# Editing a nanobody against a ribonuclease P protein

The target is the protein component of ribonuclease P from Halorhodospira, part of the enzyme that trims the 5′ ends of precursor tRNAs. The binder is a nanobody, numbered sequentially along its chain rather than by an antibody scheme.

Target sequence: MSADERFPRGARLLRRREFEGVLRAPEWRTANRYFRVSARQNQCGRPRLGLAVPKRVLRLAIQRHRVKRIIRESFRVRQGGLPDHDFVVGVRGAVAEADNATLFSALEELWAHARGRPCDGS

Starting nanobody: QVQLVESGGGSVQAGGSLRLSCAASGSTLNIMSYGWFRQAPGKEREGVAALYTDDNTPYYANSVKGRFTVSLDNAKNTVYLQMNSLKPEDTALYYCAASKLEDDYPLSRRLYKYWGQGTQVTVSA

The predicted pose of the binder on its target:
């Protein structure tokens, strides 16, 4: 249980400019039915996560909190194999009706796809 | 979870046409991409055409652009490859492929997880 693993601040994409830079000019993008991922190589020596969970897609705060928690937890568990990129994860409307297991499985598919990318992108 | 079955292959003389079909079954609601790939003897499997299911945007390899058309019938969960003006170099085993993902490289094998067994297309000179 030394893995009382918090989502450390260094793993968060906190600066607005960095967040917006990933969305404006991603090096690559991946999506499935539930989530969109935009990614851009960083100089921080670790993967970092930003969340795009707008009210326009999920109207209720409890819905947004639920999905944000699921995304953060999935990233925390899987980050060890991810390239040193800034990842912005957006949500699609289908997330509202999906159970937690479905959402975790969908995120795992996205992380697995991201791990298959070399640093120089191909 | 997803099964793909190709049909429509056969032999045709150069200049002819064939239409391939790929019926998808199983967990098809989550399919985001369909692709057609081909493999000639002694060569690597290469992407020929692909389609994203949300807006039906097609993508084509340069070698087939203008001659092949990919399309999707959502009601039948069937993707088609219309092949016109066929050439001997189009001779190959053609595979249907599907993915629950989309990305920026729709003709890359790496995107696709589900594959059919293939249907042979042979084009005589």
């Amino acid at each position: 249980m030394s893995a009382d693993e918090r989502f450390p601040r260094g793993a968060r994409l906190l600066r607005r400019r960095e967040f917006e830079g990933v969305l404006r000019a991603p090096e690559w993008r991946t999506a499935n039915r539930y989530f969109r991922v935009s990614a851009r190589q960083n100089q921080c020596g670790r993967p970092r996560l930003g969340l795009a969970v707008p009210k326009r897609v999920l109207r209720l705060a409890i819905q947004r909190h639920r999905v944000k928690r699921i995304i953060r937890e999935s990233f925390r568990v899987r980050q060890g194999g991810l390239p040193d990129h800034d990842f912005v994860v957006g949500v699609r409307g289908a997330v509202a009706e999906a159970d937690n297991a479905t959402l975790f499985s969908a995120l795992e598919e996205l992380w697995a796809h991201a791990r298959g990318r070399p640093c120089d992108g191909s | 979870q997803v099964q793909l079955v190709e049909s429509g292959g056969g032999s045709v003389q150069a200049g002819g046409s064939l239409r391939l079909s790929c019926a998808a079954s199983g967990s098809t609601l989550n399919i985001m991409s369909y692709g057609w790939f081909r493999q000639a003897p002694g060569k690597e499997r290469e992407g020929v055409a692909a389609l994203y299911t949300d807006d039906n945007t097609p993508y084509y390899a340069n070698s087939v652009k203008g001659r092949f058309t990919v399309s999707l019938d959502n009601a039948k969960n069937t993707v088609y490859l219309q092949m016109n003006s066929l050439k001997p170099e189009d001779t190959a085993l053609y595979y249907c492929a599907a993915s629950k993902l989309e990305d920026d490289y729709p003709l890359s094998r790496r995107l696709y997880k589900y594959w059919g067994q293939g249907t042979q297309v042979t084009v005589s000179a």

The site spans a target strand (Glu27 to Ala31), the following loop (Asn32, Arg33), loop residue Arg92, and a helix (Glu109, Leu110, His113, Gly116) leading into the tail (Arg117 to Ser122).

All structures and outcomes here are computed, not measured, and real binding may differ. Each step edits the working design, the best nanobody so far.

## Step 1: L29E

Binder Leu29, in CDR1, rests against target Arg33. With L29E, predicted binding holds steady, and the edit is not kept. Glutamate only grazes Arg33, so opposite charges yield no salt bridge here.

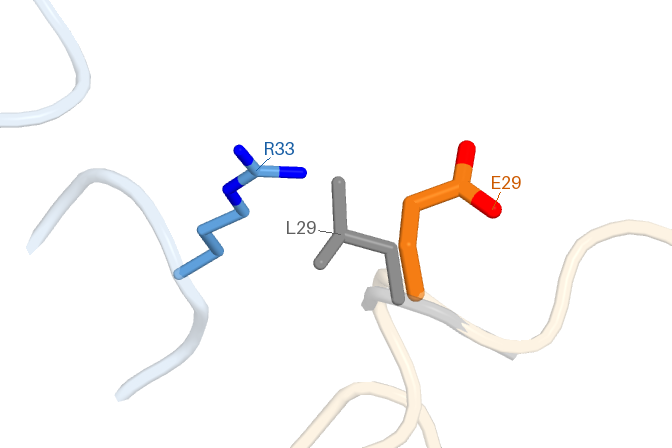
L29E beside target Arg33, with the old side chain gray, the new one orange and target residues blue. Dashes in these pictures mark polar contacts in a single prediction; the text counts only contacts that most of the models share.

## Step 2: D103L/L111A

In CDR3, binder Asp103 hydrogen-bonds to target His113 and forms a salt bridge with target Arg117, while binder Leu111 just brushes His113. Modeled binding falls far below the working design's. No reliable pose emerges. Leucine cannot make aspartate's polar bonds, but either edit could be responsible.

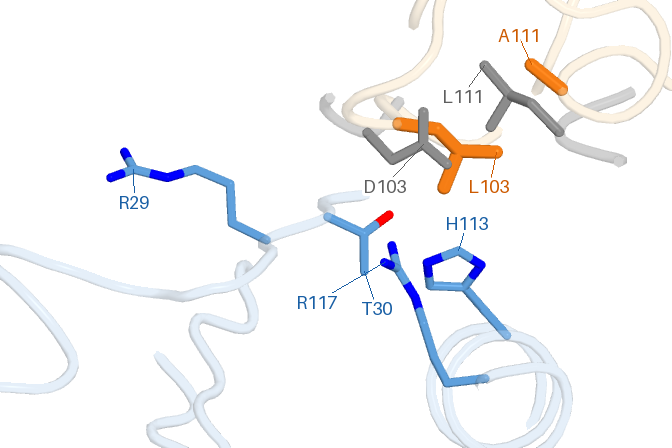
D103L/L111A with target Arg29, Thr30, His113 and Arg117.

## Step 3: L29F/D103L

Phenylalanine replaces the binder leucine lying against target Arg33, and leucine again replaces Asp103, the partner of target His113 and Arg117. The model suggests much looser binding, and cannot place the nanobody with confidence. Both rejected pairs share D103L, which casts suspicion on it without isolating it.

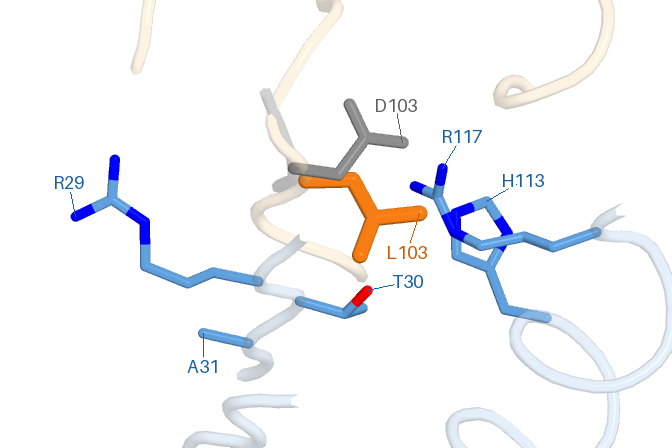
D103L laid onto the earlier design's pose, with target Arg29, Thr30, Ala31, His113 and Arg117.

## Step 4: D54E

Binder Asp54, in CDR2, scarcely reaches target Arg92. The D54E variant is predicted to be a stronger binder and becomes the working design. Glu54 forms a salt bridge with Arg92, probably because its extra methylene carries the same charge into range.

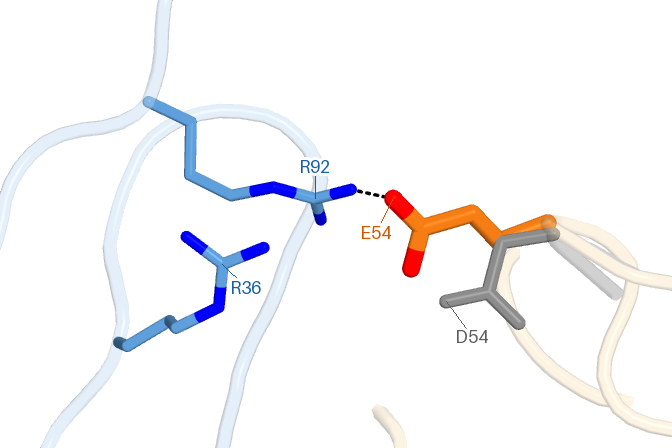
D54E with target Arg36 and Arg92.

## Step 5: D103P/L111S

Binder Asp103 hydrogen-bonds to target His113, which binder Leu111 touches lightly. Predicted binding for D103P/L111S is far worse, and the pair is dropped. There is no trustworthy pose to inspect. Proline removes the carboxylate and constrains the loop, while serine removes hydrophobic bulk; either might matter.

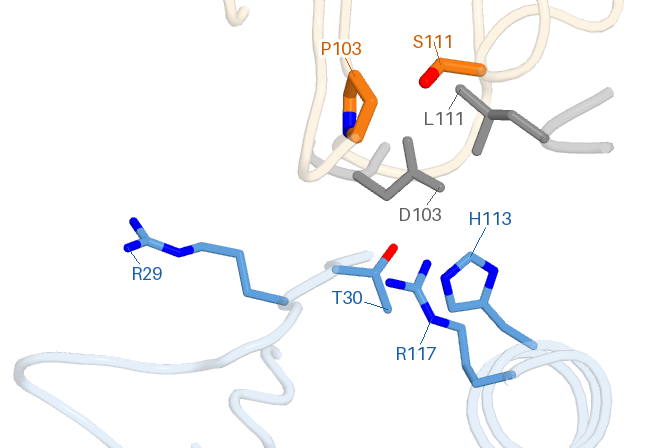
D103P/L111S with target Arg29, Thr30, His113 and Arg117.

## Step 6: D104E

Binder Asp104, in CDR3, lies against target Arg29, hydrogen-bonding to its backbone and pairing with its charge. With D104E, predicted binding weakens, so aspartate stays. Glutamate keeps the backbone bond and meets target Trp28, but its salt bridge goes to target Arg117. The longer side chain may fit less well beside the strand.

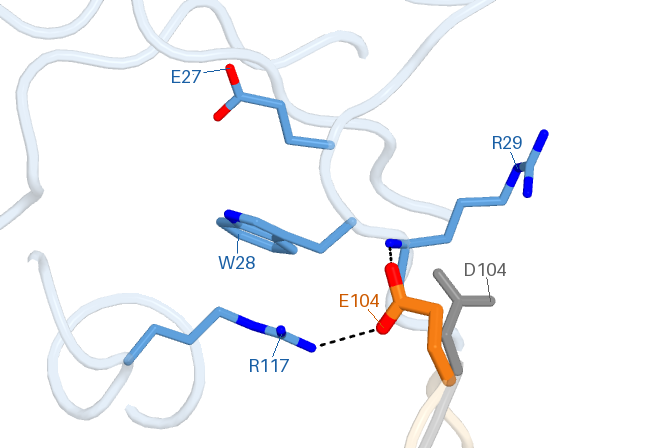
D104E with target Glu27, Trp28, Arg29 and Arg117.

## Step 7: M32L/E102M

Binder Met32, in CDR1, contacts target Asn32. Binder Glu102, in CDR3, rests on target Ala31, and their backbones hydrogen-bond. Per the model, binding moves upward, and both edits join the working design. The new residues keep the same contacts, which leaves the gain unexplained. Uncharged methionine may suit the alanine's surface better, but neither edit is tested alone.

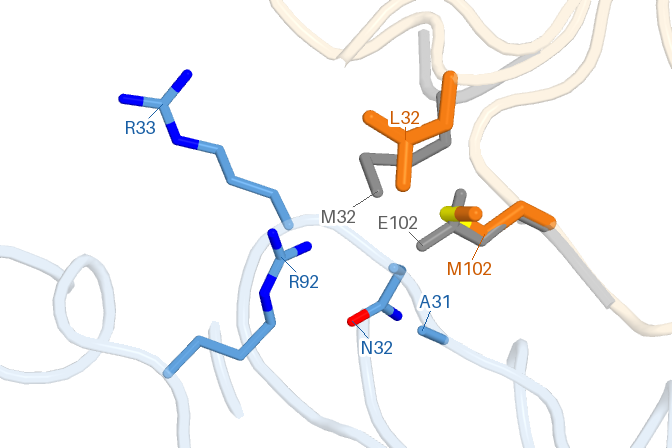
M32L/E102M with target Ala31, Asn32, Arg33 and Arg92.

## Step 8: L101T

Binder Leu101, in CDR3, sits among target Thr30, Asn32 and His113, spanning strand and helix. The modeled complex suggests that L101T greatly loosens binding, and leucine stays. Threonine touches and hydrogen-bonds to His113 but loses the other two partners. A new hydrogen bond apparently cannot make up for leucine's reach and nonpolar bulk.

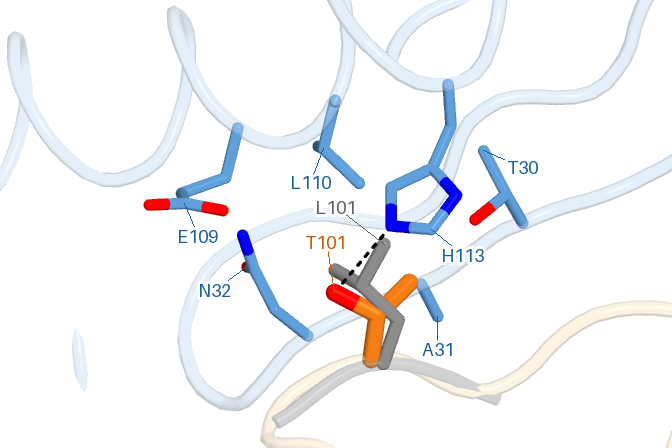
L101T with target Thr30, Ala31, Asn32, Glu109, Leu110 and His113.

## Step 9: D104I/R110M

Binder Asp104 engages target Arg29. Binder Arg110, in CDR3, lies along target Gly116, Arg117 and Pro118 and hydrogen-bonds to the backbone of His113 and Gly116, despite Arg117's like charge. The variant is a far weaker predicted binder and is discarded.

Ile104 lies on target Trp28 and Arg29, with a backbone bond to the latter but no salt bridge. Met110 still touches Arg117 and Pro118 but loses arginine's hydrogen bonds. Those bonds may outweigh the charge repulsion, though the edits cannot be separated.

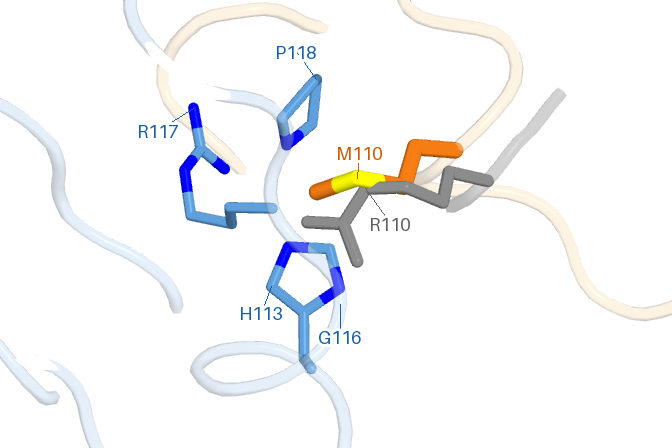
R110M with target His113, Gly116, Arg117 and Pro118.

## Step 10: L29E

This edit returns on the updated working design, where binder Leu29 still lies against target Arg33. Predicted binding is about equal, and leucine remains. Glutamate again makes only glancing contact, suggesting that leucine's packing contributes little.

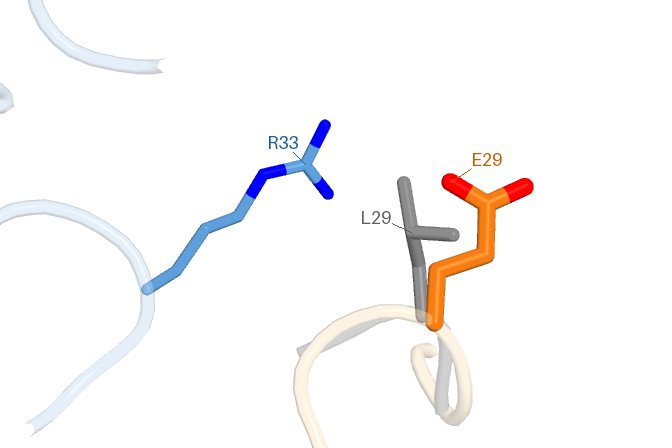
L29E on the updated design, beside target Arg33.

## Step 11: N30D

Binder Asn30, in CDR1, rests on target Arg33 and hydrogen-bonds to it. With N30D, modeled binding is essentially unchanged, and the edit is not adopted. Aspartate forms a salt bridge with Arg33, apparently an even trade for the existing polar contact.

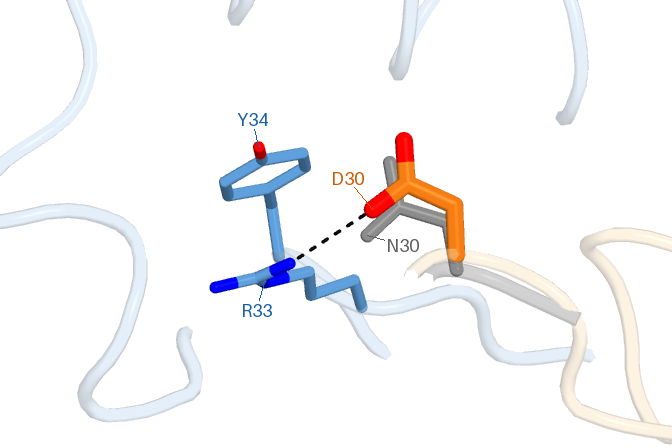
N30D with target Arg33 and Tyr34.

## Step 12: N30S/L101M

Binder Asn30 bonds to target Arg33, and binder Leu101 contacts target Thr30, Asn32 and His113. Per the model, binding moves downward, so neither edit is kept. Serine hardly reaches Arg33, while methionine leaves Thr30 and Asn32 and lies on the target helix at Glu109, Leu110 and His113. Either loss could explain the decline.

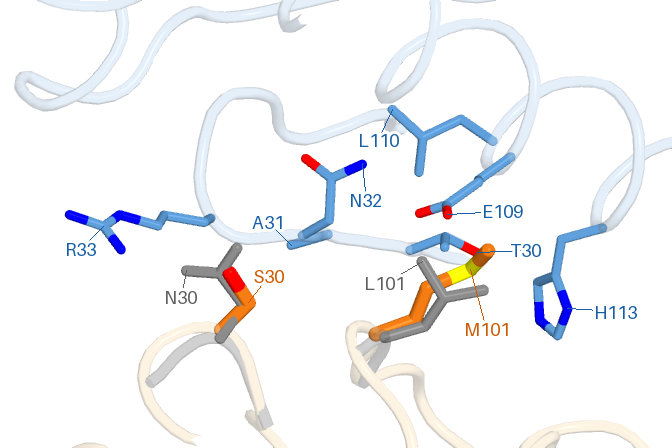
N30S/L101M with target Thr30, Ala31, Asn32, Arg33, Glu109, Leu110 and His113.

## Step 13: D104T

Binder Asp104 still has its salt bridge and backbone hydrogen bond with target Arg29. The modeled complex suggests that D104T tightens binding, and it enters the working design.

Threonine gives up the salt bridge but packs against target Trp28 and bonds to Arg29's backbone, including through its own backbone. Binder Asp103 gains a hydrogen bond to target Thr30, and binder Leu111 settles against target His113. A short, polar, β-branched residue probably suits this strand pairing; glutamate and isoleucine also reached Trp28, so that contact alone seems insufficient.

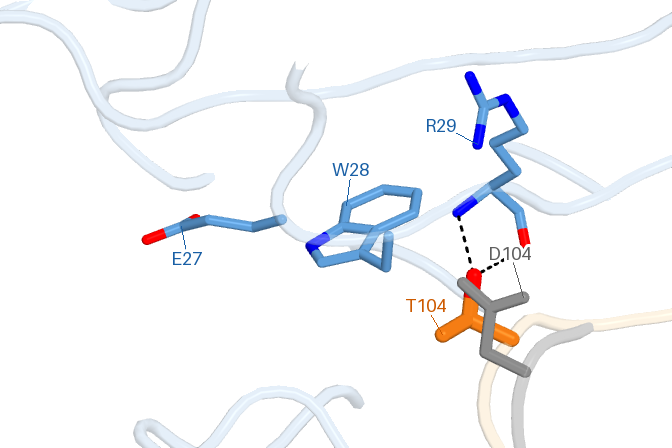
D104T with target Glu27, Trp28 and Arg29.

## Step 14: L32Y/E54D

Binder Leu32 contacts target Asn32, and binder Glu54 pairs with target Arg92. The variant is predicted to be a weaker binder and is set aside. Tyrosine spreads across target Asn32, Arg33 and Arg92, but Asp54 has no lasting target contact. Losing the salt bridge is a likely cause, consistent with step 4; tyrosine's own effect is unknown.

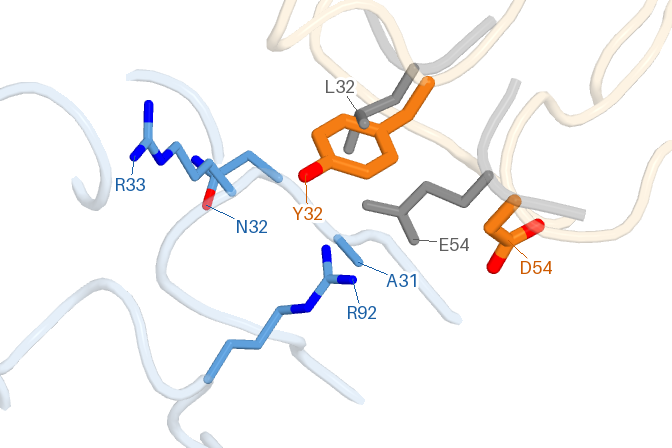
L32Y/E54D with target Ala31, Asn32, Arg33 and Arg92.

## Step 15: L111K

Binder Leu111 now packs against target His113. Predicted binding for L111K is far worse, and leucine stays. Lysine only skims His113. Binder Lys100 and Leu101 pick up target Glu109, while Leu101 loses target Asn32 and binder Met102 loses its packing on target Ala31. These shifts suggest that Leu111 helps position CDR3 as a whole.

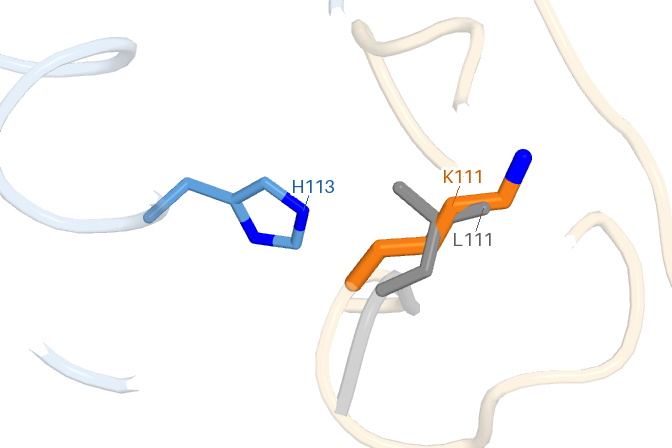
L111K beside target His113.

## Step 16: N30D/D103W

Binder Asn30 bonds to target Arg33. Binder Asp103 hydrogen-bonds to target Thr30 and His113 and pairs with target Arg117. With N30D/D103W, predicted binding weakens sharply, and both edits are rejected.

Asp30 again forms a salt bridge with Arg33. Tryptophan lies on target Trp28, Thr30 and His113 without aspartate's polar bonds. Binder Leu101 loses target Thr30, and binder Tyr105 leaves target Gly121 and Ser122. Because N30D alone was neutral earlier, D103W is the likely cause.

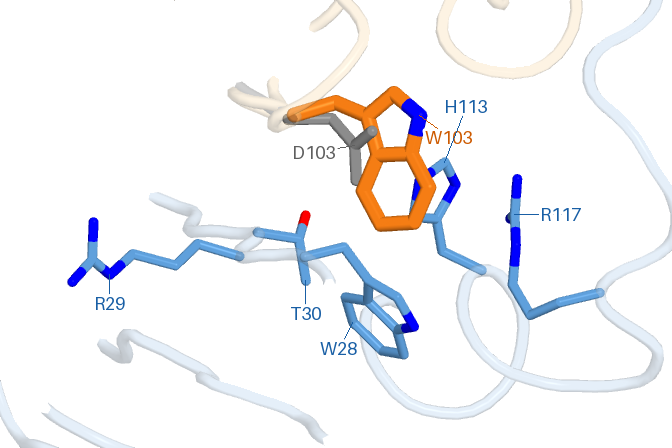
D103W with target Trp28, Arg29, Thr30, His113 and Arg117.

## The final design

The best design is the one from step 13, carrying M32L, D54E, E102M and D104T. Its predicted binding is far better than the starting nanobody's, and its interface is modeled with confidence.

Final nanobody: QVQLVESGGGSVQAGGSLRLSCAASGSTLNILSYGWFRQAPGKEREGVAALYTEDNTPYYANSVKGRFTVSLDNAKNTVYLQMNSLKPEDTALYYCAASKLMDTYPLSRRLYKYWGQGTQVTVSA

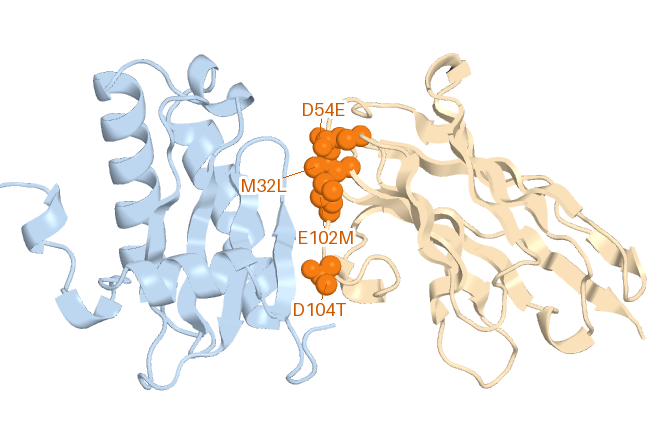
The final complex, with the target pale blue, the binder pale orange and side chains that differ from the start as orange spheres.

## What this target wants

The predictions favor a CDR3 that pairs with the target strand while gripping the helix. Binder position 101 prefers leucine, spanning target Thr30, Asn32 and His113. Position 103 favors aspartate, bonded to target Thr30, His113 and Arg117; every variant replacing it fares far worse, though each carries a second edit. Backbones at binder positions 102 and 104 bond to target Ala31 and Arg29, with compact, polar threonine preferred at 104. Binder Leu111 supplies nonpolar packing on His113. Binder Arg110, bonded to the helix end, looks worth keeping, as does Tyr105 on the target's tail, although the latter is never varied.

Outside CDR3, the model favors an acid at binder position 54 long enough to reach target Arg92, and a polar partner for target Arg33 at position 30, either asparagine or aspartate. Binder Leu32 and Met102 are favored as a pair, and position 29 accepts leucine or glutamate.

The predictions argue against shrinking binder position 101, replacing the carboxylate at 103 with a nonpolar group, using glutamate at 104, or putting lysine at 111. Although the site is rich in arginine, adding acids does not by itself improve predicted binding; reach and fit appear to decide.